# Shaping a nanobody against imidazoleglycerol-phosphate dehydratase

The target is imidazoleglycerol-phosphate dehydratase from leotiomyceta: MGSPLPVRSAALARDTNETKIQLAINLDGGEFPADTDARLLKATAGHASQSSKSQIISVNTGIGFLDHMLHALAKHAGWSFAINCEGDLHKVDG

The starting nanobody, numbered sequentially rather than by an antibody scheme, is: QVQLVESGGGLVQAGGSLRLSCTASGRTFSIAIIAWFRQAPGKERDRVSAILWRVDGGWYHDSVKGRFTISRDNAKNTVYLQMNSLKPEDTAVYYCAATDFTILLTGDFFSYWGQGTQVTVSS

In silico complex, binder last:
């Protein structure tokens, strides 16, 4: 048995009274971790901006240029990356 | 935490050029995106350009595309905004701001801001 491998994927969610944010990443592309929030999986299935067997990228922050840049980052880096934001978000020019 | 400091603003004639700098310090390895914003008197802050911190990729608002170029020097932790063919409507305070992955869950996607640098373009 070899040494444990580094963690290369994560899924996180943060719910406050005002906002609900779900995020998942896989640094190797491919599928998200099994503990990915169901709300994010649903949002990704219906709203993915790019979907392929090698990468799943779905960026919905509510800020258009940020969505563009995060999508480009994930695409360039070879990651699977998804974020979904709901509720009263801190607004910057989008 | 990340600190950002802008420099390079000033007064310039229409058609002229300026180069703005944004130097980052602190936990700079966690930065994902540096963006430039600008705010003219009496107007809302508006996006100008953005760059990915460690990999290739940039974005330009249509109003500056072809005139402004964003770039970075990773060894100096500095992002540049080269502004050519300046117009009076480019007059504003220019701010740099940063996003990193640790703040995405907060919903405050640009939590680190510089102090701003004034750009004035006279006709």
């Amino acid at each position: 048995m070899g040494s444990p491998l580094p963690v290369r994927s994560a899924a996180l969610a943060r719910d406050t009274n005002e906002t609900k944010i779900q995020l998942a990443i896989n640094l190797d592309g491919g599928e998200f971790p099994a503990d990915t929030d169901a709300r994010l999986l649903k949002a990704t299935a219906g709203h993915a901006s790019q979907s392929s067997k090698s990468q799943i990228i779905s960026v919905n922050t509510g800020i258009g240029f940020l969505d563009h840049m995060l999508h480009a980052l994930a695409k360039h880096a070879g990651w699977s990356f998804a974020i979904n934001c709901e509720g009263d978000l801190h607004k910057v020019d989008g | 935490q990340v600190q950002l400091v802008e420099s390079g603003g000033g007064l310039v004639q229409a058609g002229g050029s300026l180069r703005l700098s944004c130097t980052a310090s602190g936990r700079t390895f966690s930065i994902a995106i540096i963006a430039w914003f600008r705010q003219a008197p009496g107007k809302e802050r508006d996006r100008v350009s953005a760059i990915l911190w460690r990999v290739d990729g940039g974005w330009y608002h249509d109003s500056v595309k072809g005139r402004f170029t964003i770039s970075r020097d990773n060894a100096k932790n500095t992002v540049y905004l080269q502004m050519n063919s300046l117009k009076p409507e480019d007059t504003a305070v220019y701010y740099c701001a940063a996003t990193d992955f640790t703040i995405l869950l907060t919903g405050d996607f640009f939590s680190y801001w510089g102090q701003g640098t004034q750009v004035t373009v006279s006709s």

All structures and binding effects described here are computed predictions, not measurements.

## CDR3 and the edges of CDR1 and CDR2

How does the CDR3 change L105W compare with our template, the starting design? Its predicted affinity falls far short. The binder's Leu105 rests against target strand residues Leu12, Ala13, Arg14 and Ile21, with a backbone hydrogen bond to Arg14. The mutant has no reliable pose, but tryptophan may simply be too bulky here.

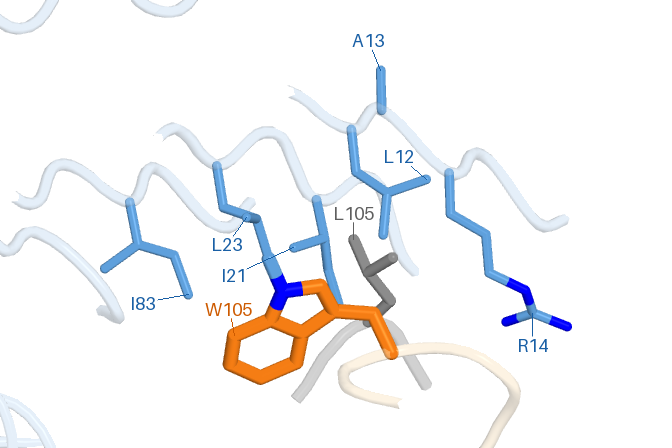
L105W, with the old side chain in gray, the new one in orange, and target residues including Leu12, Arg14 and Ile21 in blue. The close-ups each come from a single predicted structure, whose polar contacts are dashed; the discussion ignores those that don't recur across predictions.

Should A32R, in CDR1, bind worse than the template? Yes, far worse, according to the prediction. The binder's Ala32 only grazes target Leu73. A long, charged arginine may be unwelcome beside that hydrophobic residue, though the mutant's placement is too uncertain to tell.

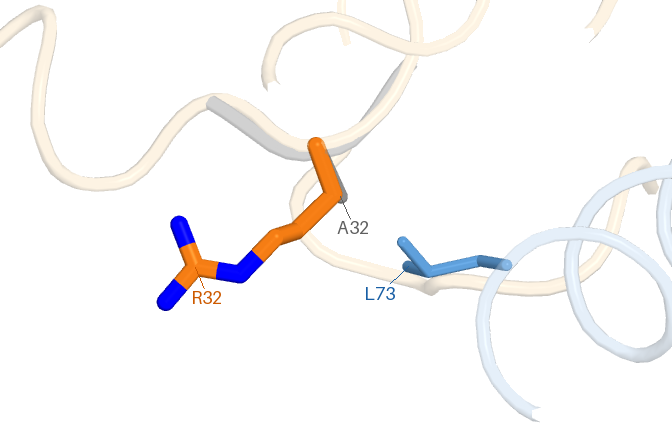
A32R laid onto the template's pose, beside target Leu73.

Does the binder attach better with G58A in CDR2 and T106F in CDR3? No, it is predicted to attach less well. Gly58 lightly touches target His68 and Met69, while Thr106 brushes target Arg14 and Ile21. Both changes add bulk, but they come together and yield no dependable structure, so neither can be singled out.

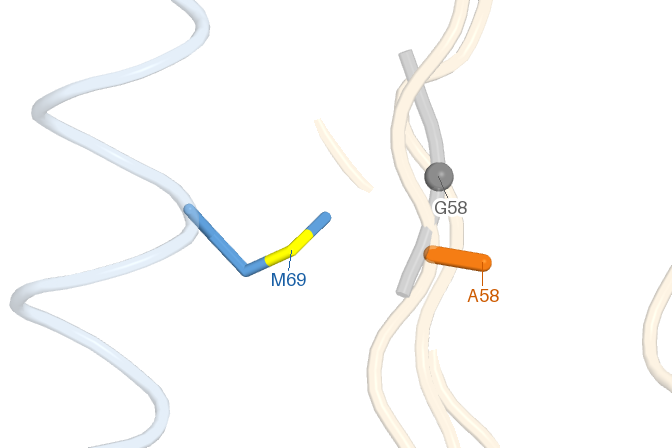
G58A beside target Met69.

Would L105F bind less well than the template? Yes, its computed binding is weaker, though the drop is smaller than with tryptophan. No trustworthy pose emerges. A rigid ring plausibly fits the target surface around Ile21 less comfortably than branched leucine does.

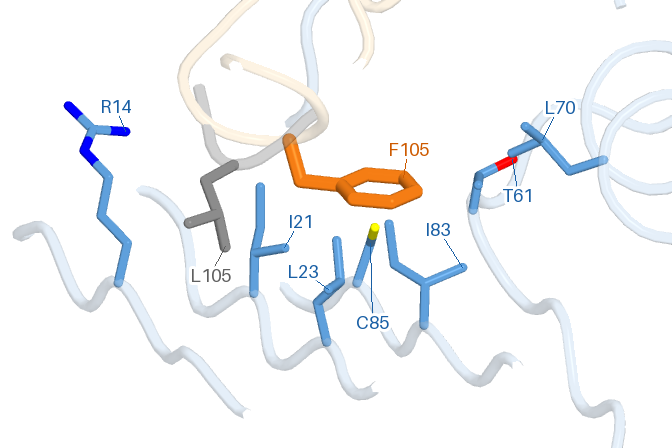
L105F overlaid on the template's pose, among target residues including Arg14, Ile21 and Leu23.

What is the impact of L105G? Strongly negative, the prediction says. Glycine removes the side chain that covers the target strands and makes the loop more flexible. Either could matter, and the mutant cannot be placed well enough to separate them.

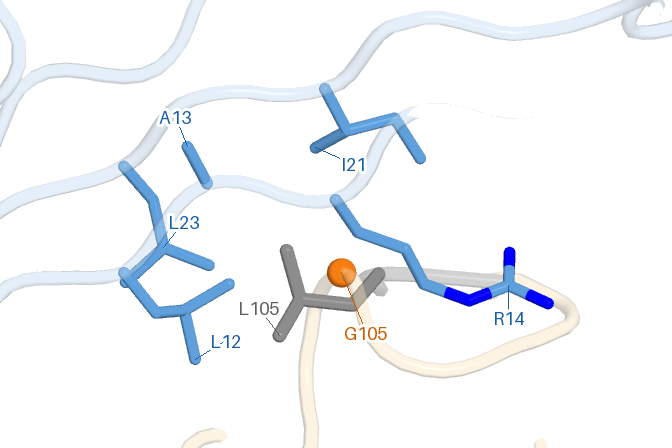
L105G with target Leu12, Ala13, Arg14, Ile21 and Leu23.

How does pairing I51L with L105F compare with the template? It falls short in predicted affinity. The binder's Ile51, in CDR2, only skims target Met69, and the mutant's contacts are unresolved. Since L105F also loses on its own, I51L offers no evident rescue.

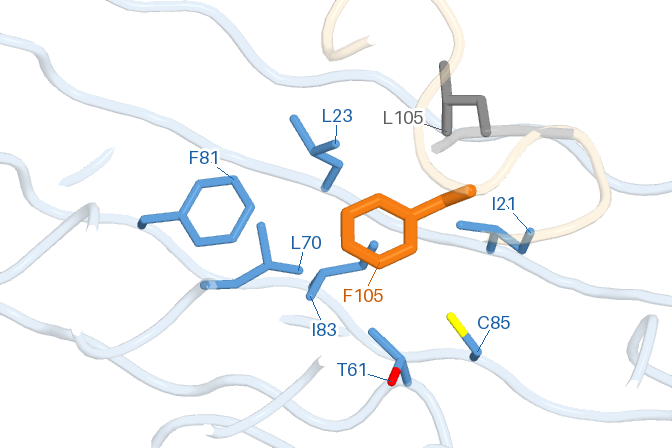
L105F from the double mutant, laid onto the template's pose near target Ile21, Leu23 and Ile83.

Should we expect L104A to weaken binding? Yes, and by a large predicted margin. Leu104 in CDR3 lies against target Leu23. Alanine is probably too short to reach that strand, although there is no firm pose to confirm it.

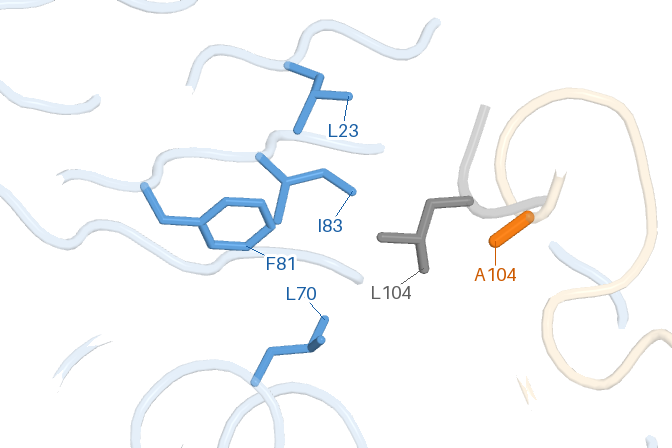
L104A with target Leu23, Leu70, Phe81 and Ile83.

Does F109I make the binder attach better? No, modelled attachment is much poorer. Phe109 in CDR3 spans target Thr61, Ile63, Leu66 and Cys85, bridging loop, helix and strand. Where isoleucine would sit is unclear, but the loss suggests that the ring's reach and shape matter as well as its hydrophobicity.

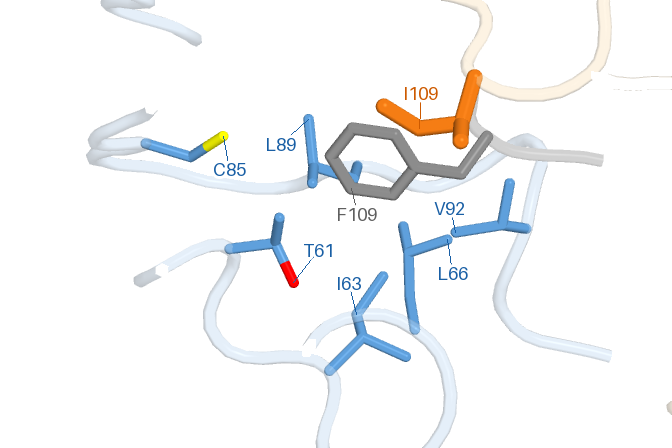
F109I among target residues including Thr61, Ile63, Leu66 and Cys85.

## Along the target helix from Phe65 to His76

Would A50T bind less well than the template? Yes, far less well in the prediction. Ala50 in CDR2 nestles against target Phe65 and Met69. The mutant finds no convincing pose, perhaps because threonine brings a branch and a hydroxyl into a tight, nonpolar space.

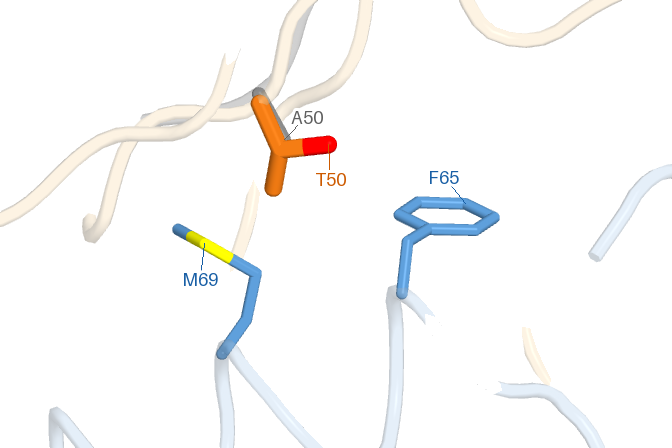
A50T superimposed on the template's pose, with target Phe65 and Met69.

What does T99L do to binding? The predicted effect is positive, and this mutant becomes the template. Thr99 in CDR3 hardly reaches target Leu66, whereas leucine packs against it, probably burying more hydrophobic surface. Elsewhere, binder Phe101 gains contact with target Ile25, and binder Leu104 with target Ile83. The gain comes even though Leu105 loses its backbone hydrogen bond to target Arg14.

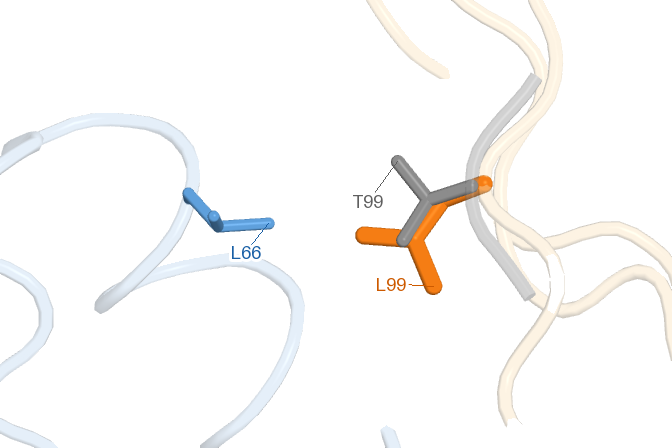
T99L beside target Leu66.

How does A50K measure up to this new template? Its computed affinity is far lower. Alanine's fit against target Phe65 and Met69 gives way to an uncertain pose. Lysine and threonine are both larger and more polar than alanine, so crowding, polarity or both could explain their losses.

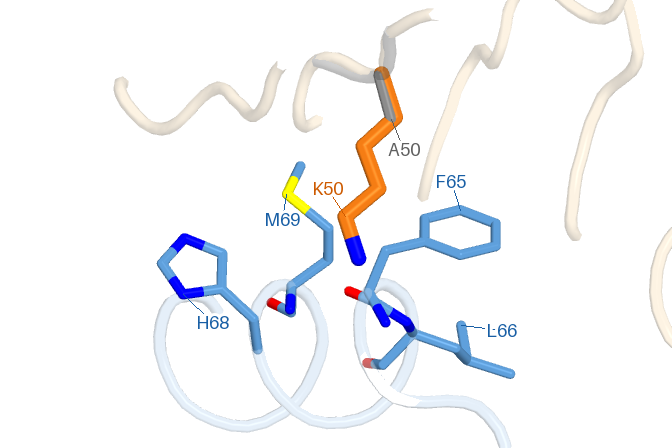
A50K laid onto the template's pose, with target Phe65, Leu66, His68 and Met69.

Should A35T, in CDR1, bind worse? Yes, it is predicted to be much worse. Both alanine and threonine make only glancing contact with target Phe65, but the binder shifts. Its Phe37 loses its packing on Phe65, and its Trp59 on target His68. A small addition here seems to unsettle the neighboring aromatic contacts.

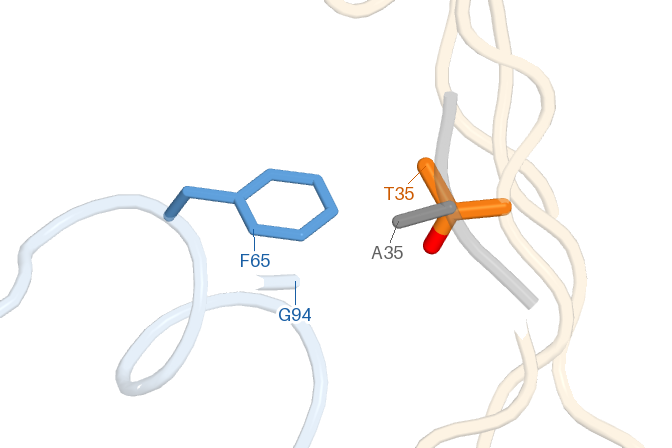
A35T with target Phe65 and Gly94.

Does the binder attach better after V55G? Yes, predicted binding improves, and the change joins T99L in the template. Val55 in CDR2 leans on target His76, which glycine scarcely touches, so the contacts do not explain the gain. Glycine may let the loop adopt a more relaxed shape.

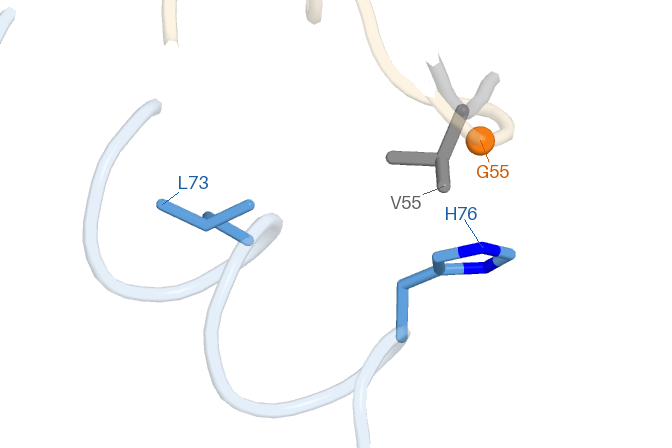
V55G near target Leu73 and His76.

Would I33W bind less well than the template? Yes, the modelled loss is large. Ile33 in CDR1 sits against target Met69 and Leu70. Tryptophan's double ring may overfill that space, though no secure pose is available to show it.

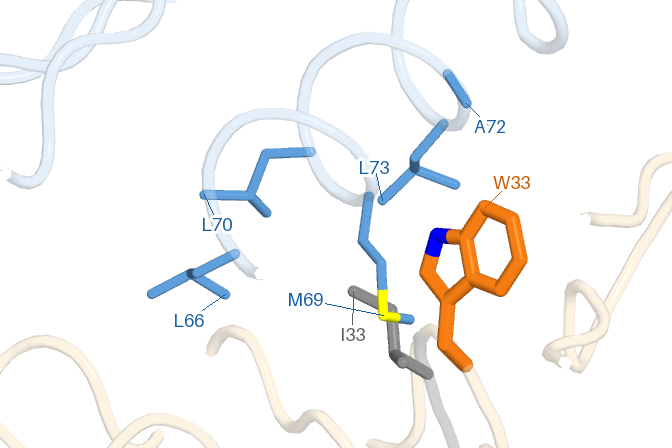
I33W among target helix residues including Met69, Leu70 and Leu73.

## CDR3 against the target strands

How does L105S affect binding? Very negatively, by prediction. In the current template, Leu105 contacts target Leu12, Ala13, Arg14, Ile21 and Leu23. Serine keeps only a faint touch on Arg14, and binder Leu52 also loses its packing on target Ala72. As with glycine, a small residue apparently cannot cover this patch.

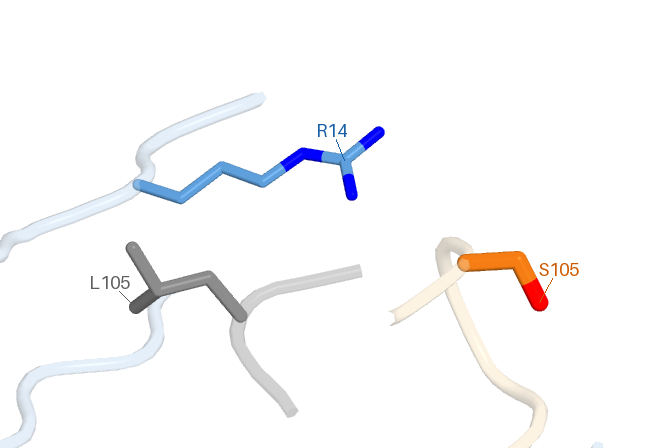
L105S beside target Arg14, with the template laid onto the mutant's pose.

How does F101M compare with the template? The two match closely in predicted affinity, and the template keeps Phe101. Methionine retains the contacts with target Leu73, Trp79 and Phe81 while giving up Ile25. A flexible hydrophobic chain appears able to stand in for the ring here.

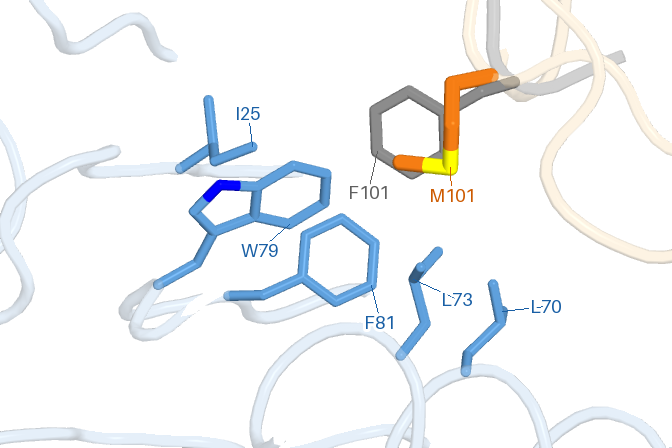
F101M with target Ile25, Leu70, Leu73, Trp79 and Phe81.

Should L105I together with S111A bind worse? No, it is expected to bind better, and both changes enter the template. Ile105 touches the same target residues as leucine, while position 111 has no steady target contact before or after. Binder Phe110 gains contact with target Leu66, and binder Phe109 loses target Cys85. CDR3 may be settling differently, but neither change can take the credit alone.

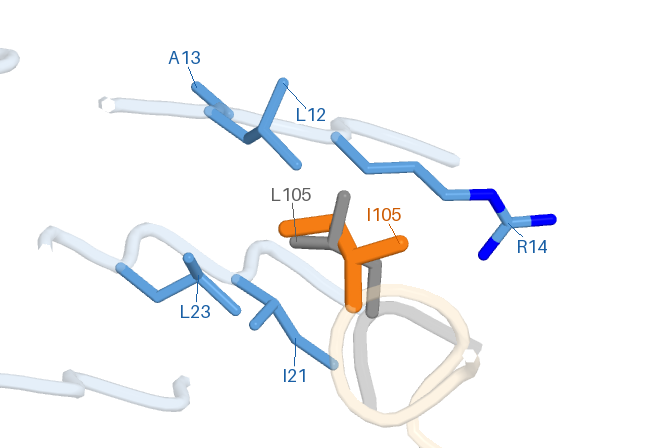
L105I against target Leu12, Ala13, Arg14, Ile21 and Leu23.

## CDR2 beside target His68

Would G58T bind less well than the template? No, about as well by prediction, and Gly58 stays. In this template, position 58 makes a backbone hydrogen bond to target His68, and threonine preserves it. Such a bond needs no particular side chain, which may explain the tolerance. This casts some suspicion on T106F in the earlier pair with G58A, although the template has changed since then.

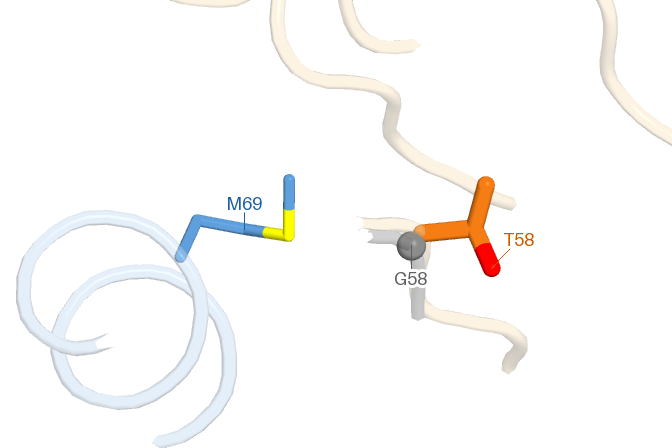
G58T beside target Met69.

## The interface as a whole

The best design carries V55G, T99L, L105I and S111A. It has a confidently modelled interface and is predicted to bind far better than the starting nanobody.

Its sequence is: QVQLVESGGGLVQAGGSLRLSCTASGRTFSIAIIAWFRQAPGKERDRVSAILWRGDGGWYHDSVKGRFTISRDNAKNTVYLQMNSLKPEDTAVYYCAALDFTILITGDFFAYWGQGTQVTVSS

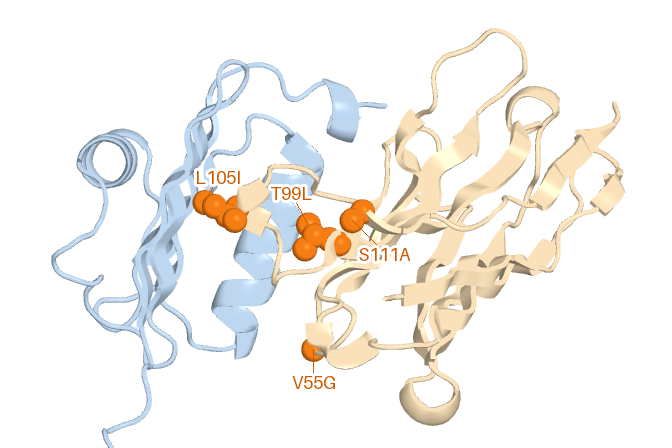
The final complex, with the target in pale blue, the binder in pale orange, and side chains that differ from the start as orange spheres.

The predictions favor a largely hydrophobic, closely fitted binder. Along the target helix, binder Phe37, Arg47, Ala50, Trp59 and Phe110 gather around target Phe65, while binder Ile33 and Leu52 meet target Met69 and its neighbors. Leucine at binder position 99 is favored over threonine beside target Leu66. Alanine is preferred to the larger residues tried at 32, 35 and 50, and glycine to valine at 55. Position 58 takes glycine or threonine while keeping its backbone bond to target His68.

Toward the target strands, the predictions favor substantial nonpolar side chains in CDR3: phenylalanine or methionine at 101, leucine at 104, leucine or isoleucine at 105 (the latter tried only alongside Ala111), and phenylalanine at 109. They argue against aromatic or very small residues at 105, shrinking 104 or 109, tryptophan at 33, and added bulk with polarity or charge where the binder's alanines face the helix.